User: I'm starting from a nanobody and want to learn what makes it better against its target, the WYL domain-containing protein from Prochlorothrix hollandica.
Target sequence (possibly one domain of the protein): MDTLEVELLLQGSLAFRYRSKGNQDLSVVWDEHQPIKRVIRRTHSLFWLFREVRAYGLDCYIGGPSLVRDRFVAETRSLLAQYESTEVEI
Starting nanobody sequence: QVQLQESGGGLVQAGGSLRLSCAASGYTLSIQVYGWYRQAPGKEREFVAAINKDDNTGYADSVKGRFTISRDNAKNTVYLQMNSLKPEDTAVYYCAANTRDYRIRTYWGQGTQVTVSS

Here is the predicted structure of the unmutated complex.
């Protein structure tokens, strides 16, 4: 993946404290339809993007593209499934 | 399950001031961010100001320095103090509230008209 533009929707306190990540943040504005911060992020790596998104918890939502959000959901489900096993076998 | 009601709109001369109020009711403890938006005839709705539970604020560039958002937690009320009003500020002003849920959810008031005459 060379580059991809990803929409991040930031709510709560994150909407106010988020600082632009420089050139990779093509837009950092208050959304026109919700009192949230909308970031358009140019990324070369979904790995690093998802690491950041996970760190924000419920205060960050991947608005699009849907392929990116769907991959994040799939990876998150795999992580959850690892811990939802009924037994630990060590 | 949040209801918002704006008040305080009206007609004012350029250079004048108005204070808008937004009273919240229902599950107000779930509200994370209040916002003010506005929509002029024939234009898209635009962001004006936002405030969170910790009184951090954000403003559109077009109103920065002239408008102040504030809140009174005891009254579940958010205010927009609008100073140095210009004809370009003429719009219906809407209060919005974003709640913490497993999804982003926003509630809207009905709007209050502000008209700034030149």
């Amino acid at each position: 993946m060379d580059t991809l533009e990803v929409e991040l929707l930031l709510q709560g306190s994150l909407a106010f404290r988020y600082r632009s990540k420089g050139n990779q943040d093509l837009s950092v504005v208050w959304d026109e339809h919700q009192p949230i911060k909308r970031v358009i992020r140019r990324t070369h790596s979904l790995f690093w993007l998802f690491r950041e998104v996970r760190a924000y918890g419920l205060d960050c939502y991947i608005g699009g593209p849907s392929l990116v959000r769907d991959r994040f959901v799939a990876e998150t489900r795999s992580l959850l499934a690892q811990y939802e096993s009924t037994e630990v076998e060590i | 399950q949040v209801q918002l009601q704006e008040s305080g709109g009206g007609l004012v001369q350029a250079g004048g001031s108005l204070r808008l109020s937004c009273a919240a009711s229902g599950y107000t403890l779930s509200i994370q961010v209040y916002g003010w938006y506005r929509q002029a005839p024939g234009k898209e709705r635009e962001f004006v100001a936002a405030i969170n539970k910790d009184d951090n604020t954000g403003y559109a560039d077009s109103v920065k320095g002239r408008f102040t958002i504030s809140r009174d937690n005891a009254k579940n009320t958010v205010y927009l103090q609008m100073n140095s009003l210009k004809p370009e500020d003429t719009a219906v002003y809407y209060c919005a509230a974003n709640t913490r849920d497993y999804r982003i959810r926003t509630y809207w008031g009905q709007g209050t008209q502000v008209t700034v005459s030149s």
How does the starting design sit?

Expert: Numbering here simply counts along each chain, with no antibody scheme. The structures are models, and every change in binding is a prediction, not a measurement.

In the starting model, the nanobody covers a patch made of the target's Phe16 on a helix, Trp30 on a strand, and loop residues around Gln11, His33 to Ile36, and Asp59. From CDR1, Val33 packs against Gly12, Phe16 and Pro35. From CDR2, Ala50 sits against Phe16 and Trp30, while Asn52 and Asn56 also lean on Phe16. From CDR3, Ala96 and Asn98 meet Pro35, Asn98 also hydrogen-bonds to Gln11, Ile104 packs on Gln11 and Ile36, and Arg100 forms a salt bridge with Asp59. The framework helps too: Tyr37 hydrogen-bonds to the backbone of Asp31 and Gln34, Phe47 rests on Trp30, and Trp108 on His33. This design is the first baseline.

User: Take CDR1 first. What about the candidate with V33L and Y34L?

Expert: Val33 is the one buried against Gly12, Phe16 and Pro35; its neighbour Tyr34 only grazes Pro35. With both substitutions in place, the candidate is expected to be a much weaker binder, so the baseline stays. The model no longer settles on a trustworthy placement, leaving no new contacts to read. Leu is as greasy as Val but branches one carbon further out, so side-chain shape may matter at 33. The pair was changed together, though, and Tyr34 could share the blame.

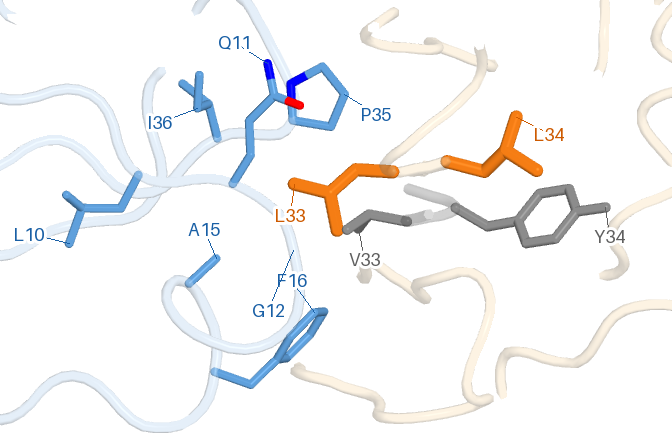
Close-up of V33L and Y34L, with the old side chains in gray, the new ones in orange and target residues including Gln11, Phe16 and Pro35 in blue. Only one of the repeated predictions is pictured each time, with dashes for its possible hydrogen bonds; a bond that most other predictions lack is treated as absent in the text.

User: And Y59F, at the edge of CDR2?

Expert: Tyr59 makes only light contact with the target's Trp30. Removing its hydroxyl gives a candidate predicted to bind about as well as the baseline, which is kept. Phe59 has no lasting contact with the target, while Thr106 in CDR3 now packs on Gln34. The likely reading is that the hydroxyl contributes little here.

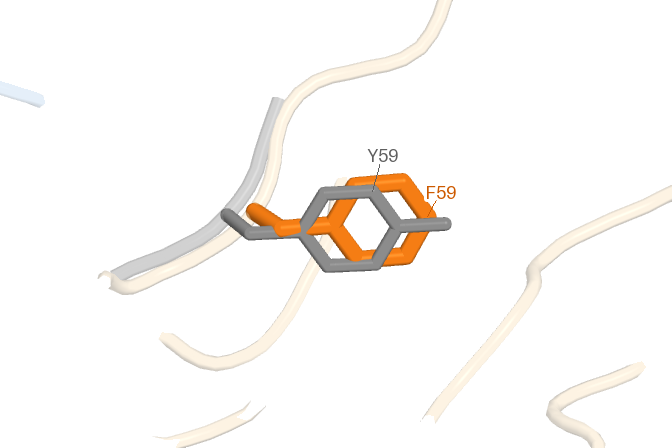
Close-up of Y59F, where no target residue is close enough to be drawn.

User: Next is N56Y, also in CDR2. What does a large aromatic do there?

Expert: Asn56 packs on Phe16 in the baseline. Replacing it with Tyr is expected to leave binding roughly unchanged, and the baseline carries on. Tyr56 keeps Phe16 and reaches Arg17 as well, so it touches more of the target without a predicted benefit. Perhaps the added aromatic surface offers Arg17 little that it needs, since a neutral ring cannot pair with its charge.

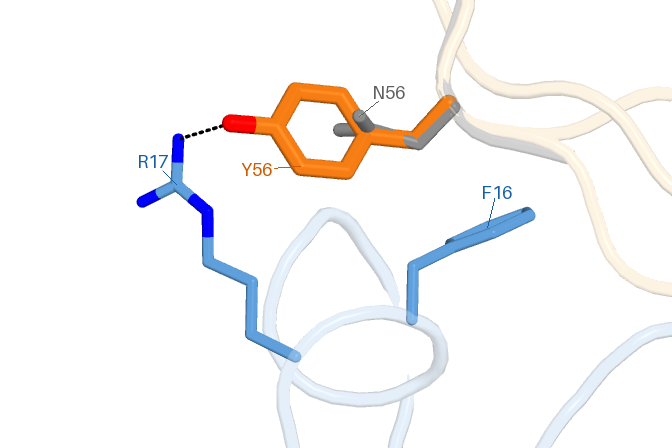
Close-up of N56Y beside the target's Phe16 and Arg17.

User: What happens with G58T?

Expert: Gly58, in CDR2, has no side chain and merely skims Phe16 and Trp30. The Thr candidate is expected to be a weaker binder, so it is set aside. Yet Thr58 packs on both of those residues, and Thr106 picks up Pro35. The contacts don't explain the loss; they show only that filling this space is not enough by itself.

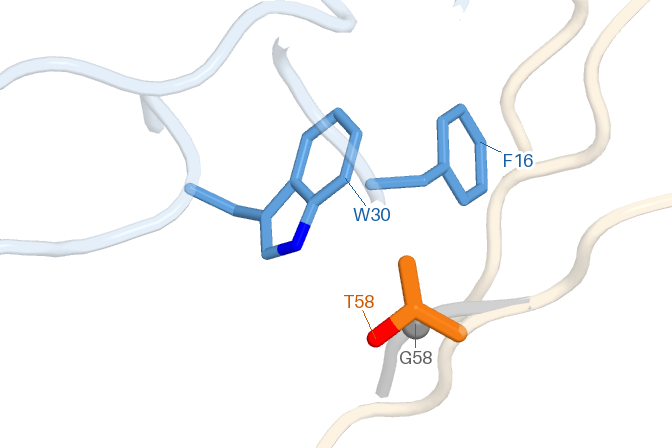
Close-up of G58T beside the target's Phe16 and Trp30.

User: Same position, different chemistry: G58K?

Expert: The starting point is the same Gly58, lightly touching Phe16 and Trp30. This candidate, too, is predicted to be weaker than the baseline, which remains in place. Lys58 packs on Phe16 and Trp30, and Thr106 again gains Pro35, but Val33 loses its contact with Gly12. That lost contact may be part of the cost, though it is thin evidence.

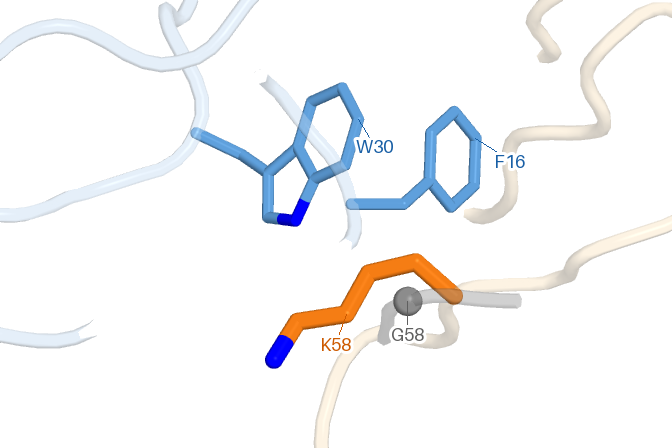
Close-up of G58K beside the target's Phe16 and Trp30.

User: Moving to CDR3, how about A97R?

Expert: Ala97 is a small residue at the margin, just reaching Pro35. Putting Arg there is expected to weaken binding, and the baseline is unchanged. Arg97 finds no steady partner on the target. A long, charged side chain without a partner may be a poor trade for a small one, but the contacts say little more than that.

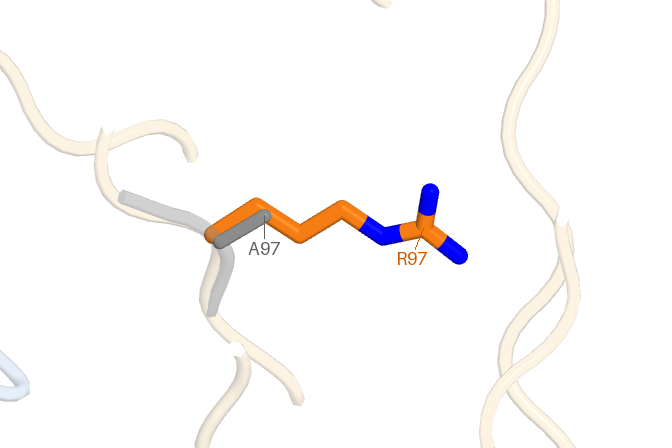
Close-up of A97R, where no target residue is close enough to be drawn.

User: Back in CDR2, what does the pair A50K and Y59D do?

Expert: Ala50 sits snugly against Phe16 and Trp30, while Tyr59 only brushes Trp30. The double candidate is expected to bind much more weakly, so neither substitution is carried forward. No reliable placement comes out of the model. Lys is both far larger than Ala and charged, and either property could be hard to fit against two aromatic residues. Because Y59D came along, the loss cannot be pinned on position 50 alone.

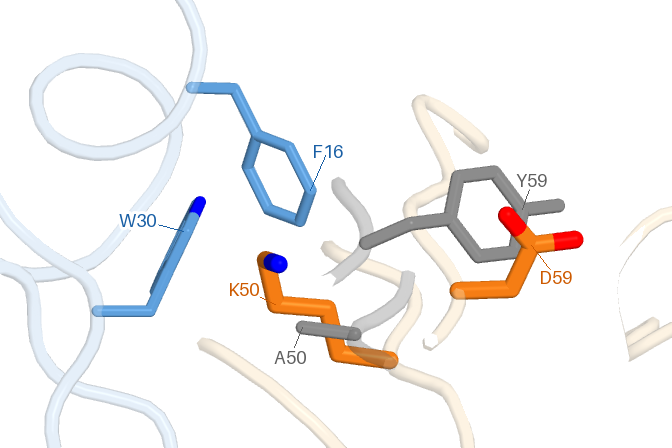
Close-up of A50K and Y59D with the target's Phe16 and Trp30.

User: Here is a broader candidate: N56R, Y59V, A97Y and R100K. How does it compare?

Expert: Asn56 packs on Phe16, Tyr59 and Ala97 make slight contacts with Trp30 and Pro35, and Arg100 holds its salt bridge to Asp59. Together, the four substitutions are predicted to give a weaker binder, and the baseline stays. Lys100 keeps the salt bridge and adds packing on Leu58. Val59 loses steady contact, and Tyr97 still only grazes Pro35. Arg56 packs on Phe16 but also places its positive charge near Arg17, also positive. That repulsion is a plausible cost, though the four effects can't be separated.

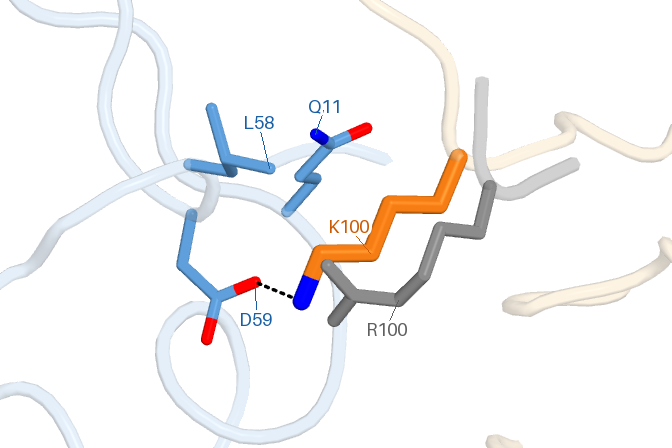
Close-up of R100K from this candidate, with the target's Gln11, Leu58 and Asp59.

User: Now D54E, N56D, N98Y and I104P together?

Expert: In the baseline, Asp54 barely reaches Ser13, Asn56 packs on Phe16, Asn98 hydrogen-bonds to Gln11 and packs on Pro35, and Ile104 packs on Gln11 and Ile36. The combination is expected to bind about as well as the baseline, so it isn't adopted. Asp56 gains a salt bridge with Arg17, and Tyr98 spreads over Gln34, Pro35 and Ile36 while keeping its bond to Gln11. Against that, Pro104 has no steady contact, and Val33, Tyr37 and Ala96 each lose one. Gains and losses may be cancelling out.

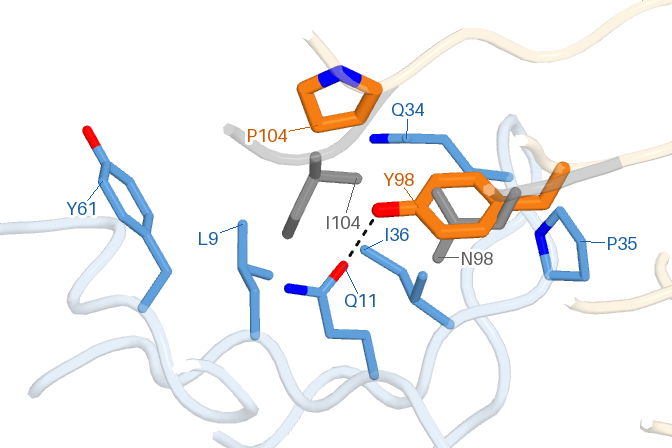
Close-up of N98Y and I104P with target residues including Gln11, Gln34, Pro35 and Ile36.

User: What about V33D, Y34L, I51S and I104V?

Expert: Val33 and Ile104 both pack on the target, the first on Gly12, Phe16 and Pro35, the second on Gln11 and Ile36. Tyr34 and Ile51 contribute only light touches, to Pro35 and Phe16. The candidate is expected to be a far weaker binder, and the baseline is retained. Once more the model gives no dependable pose. An acidic group at 33 would face mostly greasy surroundings, a likely problem, but three other changes accompany it.

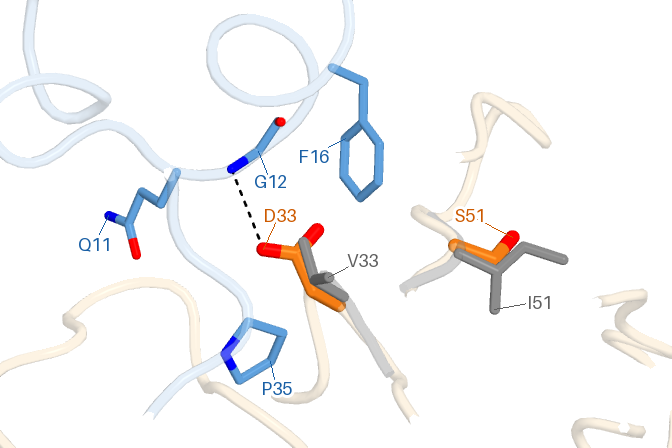
Close-up of V33D and I51S with the target's Gln11, Gly12, Phe16 and Pro35.

User: Then A50Q with I51V?

Expert: Ala50 is the residue against Phe16 and Trp30; Ile51 just touches Phe16. Binding is predicted to drop sharply with this pair, leaving the baseline as it was. The placement is again unreliable. Gln is uncharged but much bulkier than Ala, so size could be the difficulty at 50. The mild I51V change can't be ruled out as a contributor.

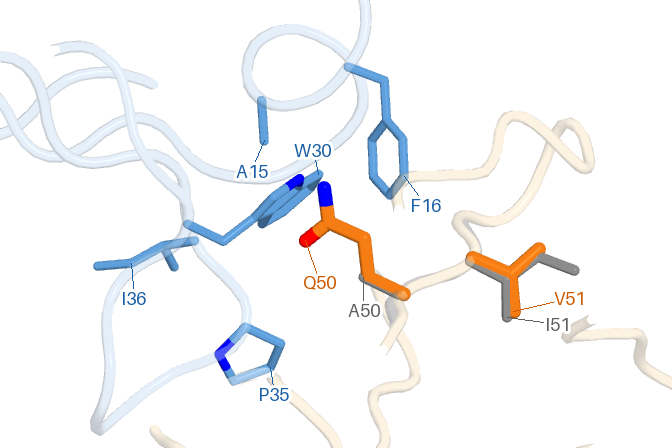
Close-up of A50Q and I51V, the variant laid onto the earlier design's pose, with target residues including Phe16 and Trp30.

User: Consider V33I together with N52D.

Expert: Val33 packs on Gly12, Phe16 and Pro35, and Asn52 rests on Phe16. This candidate is expected to be a stronger binder, and it becomes the new baseline. Ile33 packs on Gln11, Phe16 and Pro35, Asp52 stays on Phe16, and in CDR3 Asn98 adds Ile36 while Thr106 adds Gln34. Ile branches close to the backbone as Val does but offers more greasy surface, which may suit this spot. How much of the gain belongs to N52D is unknown.

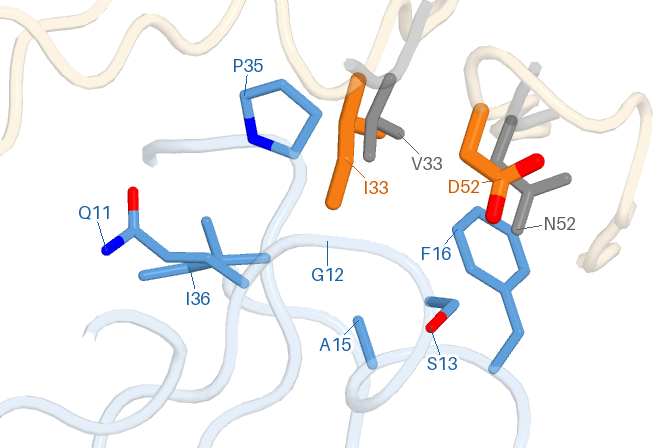
Close-up of V33I and N52D with target residues including Gln11, Ser13, Phe16 and Pro35.

User: On that new baseline, what does I104P do by itself?

Expert: Here Ile104 packs on Leu9, Gln11 and Tyr61. The Pro version is predicted to bind about equally well, so the baseline does not change. Pro104 only skims Gln11, and Thr106 loses a hydrogen bond to Gln34. Since so much contact disappears at little predicted cost, Ile104's packing probably adds little to binding.

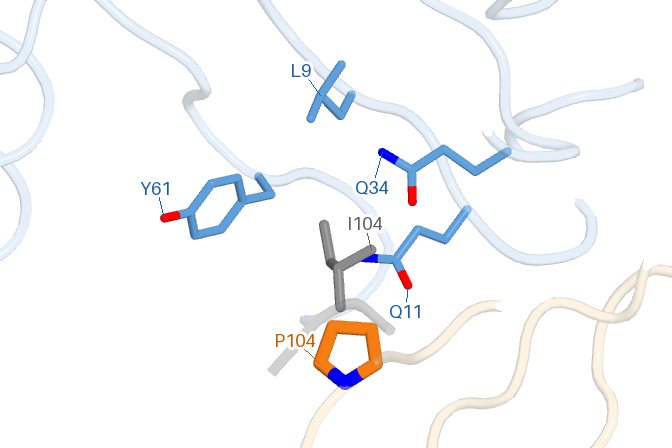
Close-up of I104P with the target's Leu9, Gln11, Gln34 and Tyr61.

User: And N56D alone?

Expert: Asn56 still packs on Phe16. Changing it to Asp is expected to strengthen binding, and the candidate takes over as the baseline. Asp56 keeps Phe16 and forms a salt bridge with Arg17. Nearby, Asp52 and Asp54 now hydrogen-bond to Ser13, and Asp54 also pairs with Arg17. With a single substitution the credit is clear, and the likely reason is opposite charges meeting at Arg17.

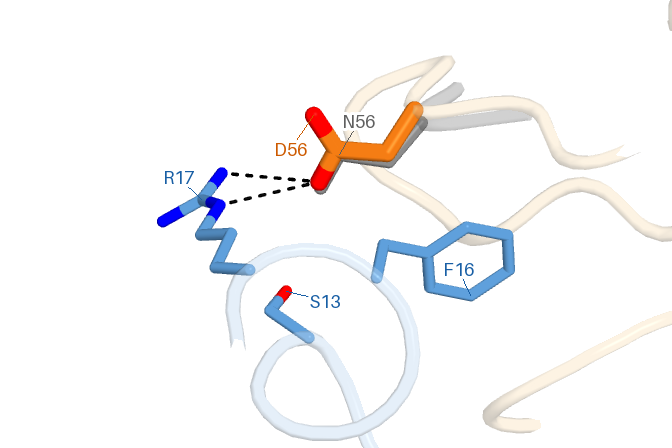
Close-up of N56D beside the target's Ser13, Phe16 and Arg17.

User: Asp54 now has partners. What if it becomes Glu, as D54E?

Expert: Asp54 hydrogen-bonds to Ser13 and forms a salt bridge with Arg17. Lengthening it by one carbon is predicted to make no real difference, and the baseline keeps Asp. Glu54 holds on to Arg17 but gives up Ser13. Keeping the negative charge may be what counts, with the Ser13 bond worth little.

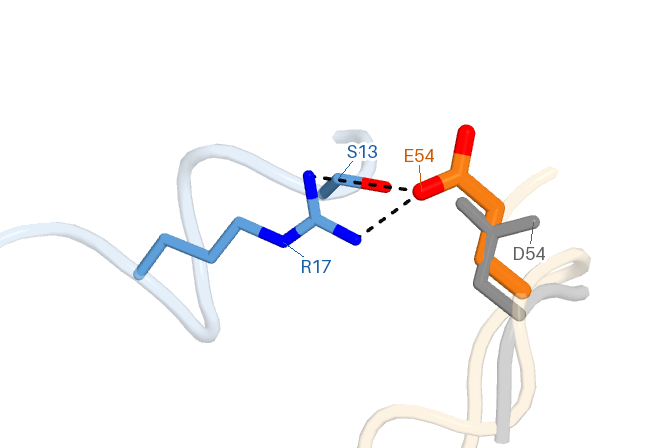
Close-up of D54E beside the target's Ser13 and Arg17.

User: What about an aromatic at position 50, A50F?

Expert: Ala50 packs on Phe16 and Trp30, as before. The Phe candidate is expected to be a much weaker binder, so Ala remains in the baseline. The model can't place it with any confidence. Phe is greasy, like its surroundings, so polarity is not the obvious objection; bulk is the likelier one, and this time no other substitution clouds the comparison.

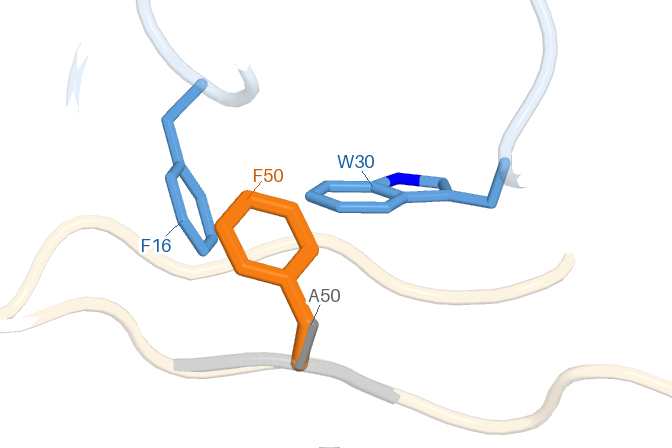
Close-up of A50F, the variant laid onto the earlier design's pose, with the target's Phe16 and Trp30.

User: Now four at once: Y34T, G35A, D54E and G58D.

Expert: Tyr34 has no steady contact in this baseline, Gly35 grazes Pro35, Asp54 binds Ser13 and Arg17, and Gly58 skims Phe16 and Trp30. The combined candidate is predicted to be a stronger binder and replaces the baseline. Asp58 packs on Phe16 and Trp30, hydrogen-bonds to Trp30 and forms a salt bridge with Lys37. Glu54 keeps Arg17 without Ser13, while Thr34 and Ala35 touch no more than their predecessors did. Asp58's charge opposite Lys37 is the most visible gain, but nothing here isolates it.

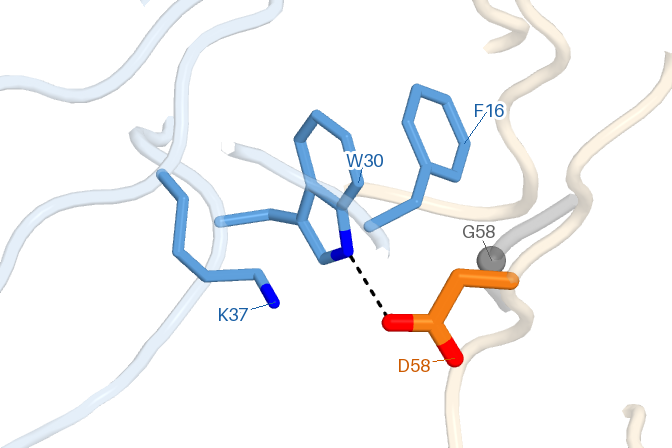
Close-up of G58D beside the target's Phe16, Trp30 and Lys37.

User: Which design stands as the overall best?

Expert: That last candidate. It is expected to be a much stronger binder than the starting design, from which it differs by V33I, Y34T, G35A, N52D, D54E, N56D and G58D.
Best design sequence: QVQLQESGGGLVQAGGSLRLSCAASGYTLSIQITAWYRQAPGKEREFVAAIDKEDDTDYADSVKGRFTISRDNAKNTVYLQMNSLKPEDTAVYYCAANTRDYRIRTYWGQGTQVTVSS

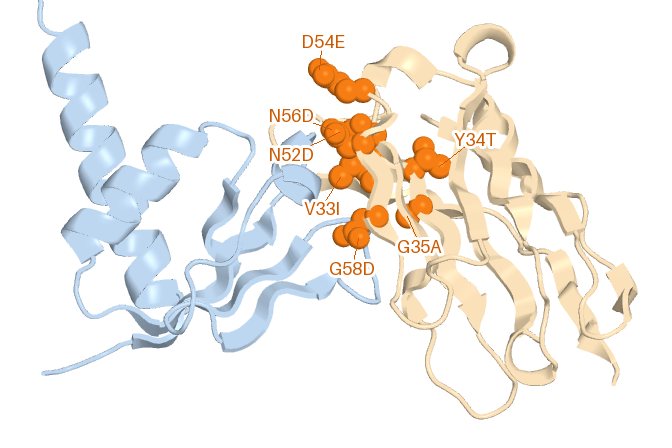
The whole final complex, with the target in pale blue, the binder in pale orange and the side chains that differ from the start as orange spheres.

User: So what does this target want from a binder?

Expert: The predictions favor a small, greasy center with acidic residues beside it. Position 50 should stay Ala: Phe alone is predicted to be very costly, and Lys and Gln fare as badly in pairs. Position 33, against Phe16 and Pro35, seems to want a greasy side chain branched near the backbone. Ile appears in a stronger pair, while Leu and Asp appear only in much weaker combinations.

Around that center, negative charge looks valuable. Asp56 facing Arg17 has the clearest support, although it brought no net gain within an earlier group of four. At 54, Asp and Glu look interchangeable, and both reach Arg17. Asp52 and Asp58 belong to stronger combinations, so their own shares are uncertain. At 58, Thr and Lys each weaken predicted binding despite touching the target, so contact alone is a poor guide. Positive charge facing Arg17 or Lys37 is best avoided.

Elsewhere, Tyr37, Asn98 and Arg100 hold polar contacts worth keeping, though no single substitution tests them. Position 97 is better left as Ala than changed to Arg. Positions 59 and 104 look more forgiving, since Phe and Pro, respectively, change little when tried alone.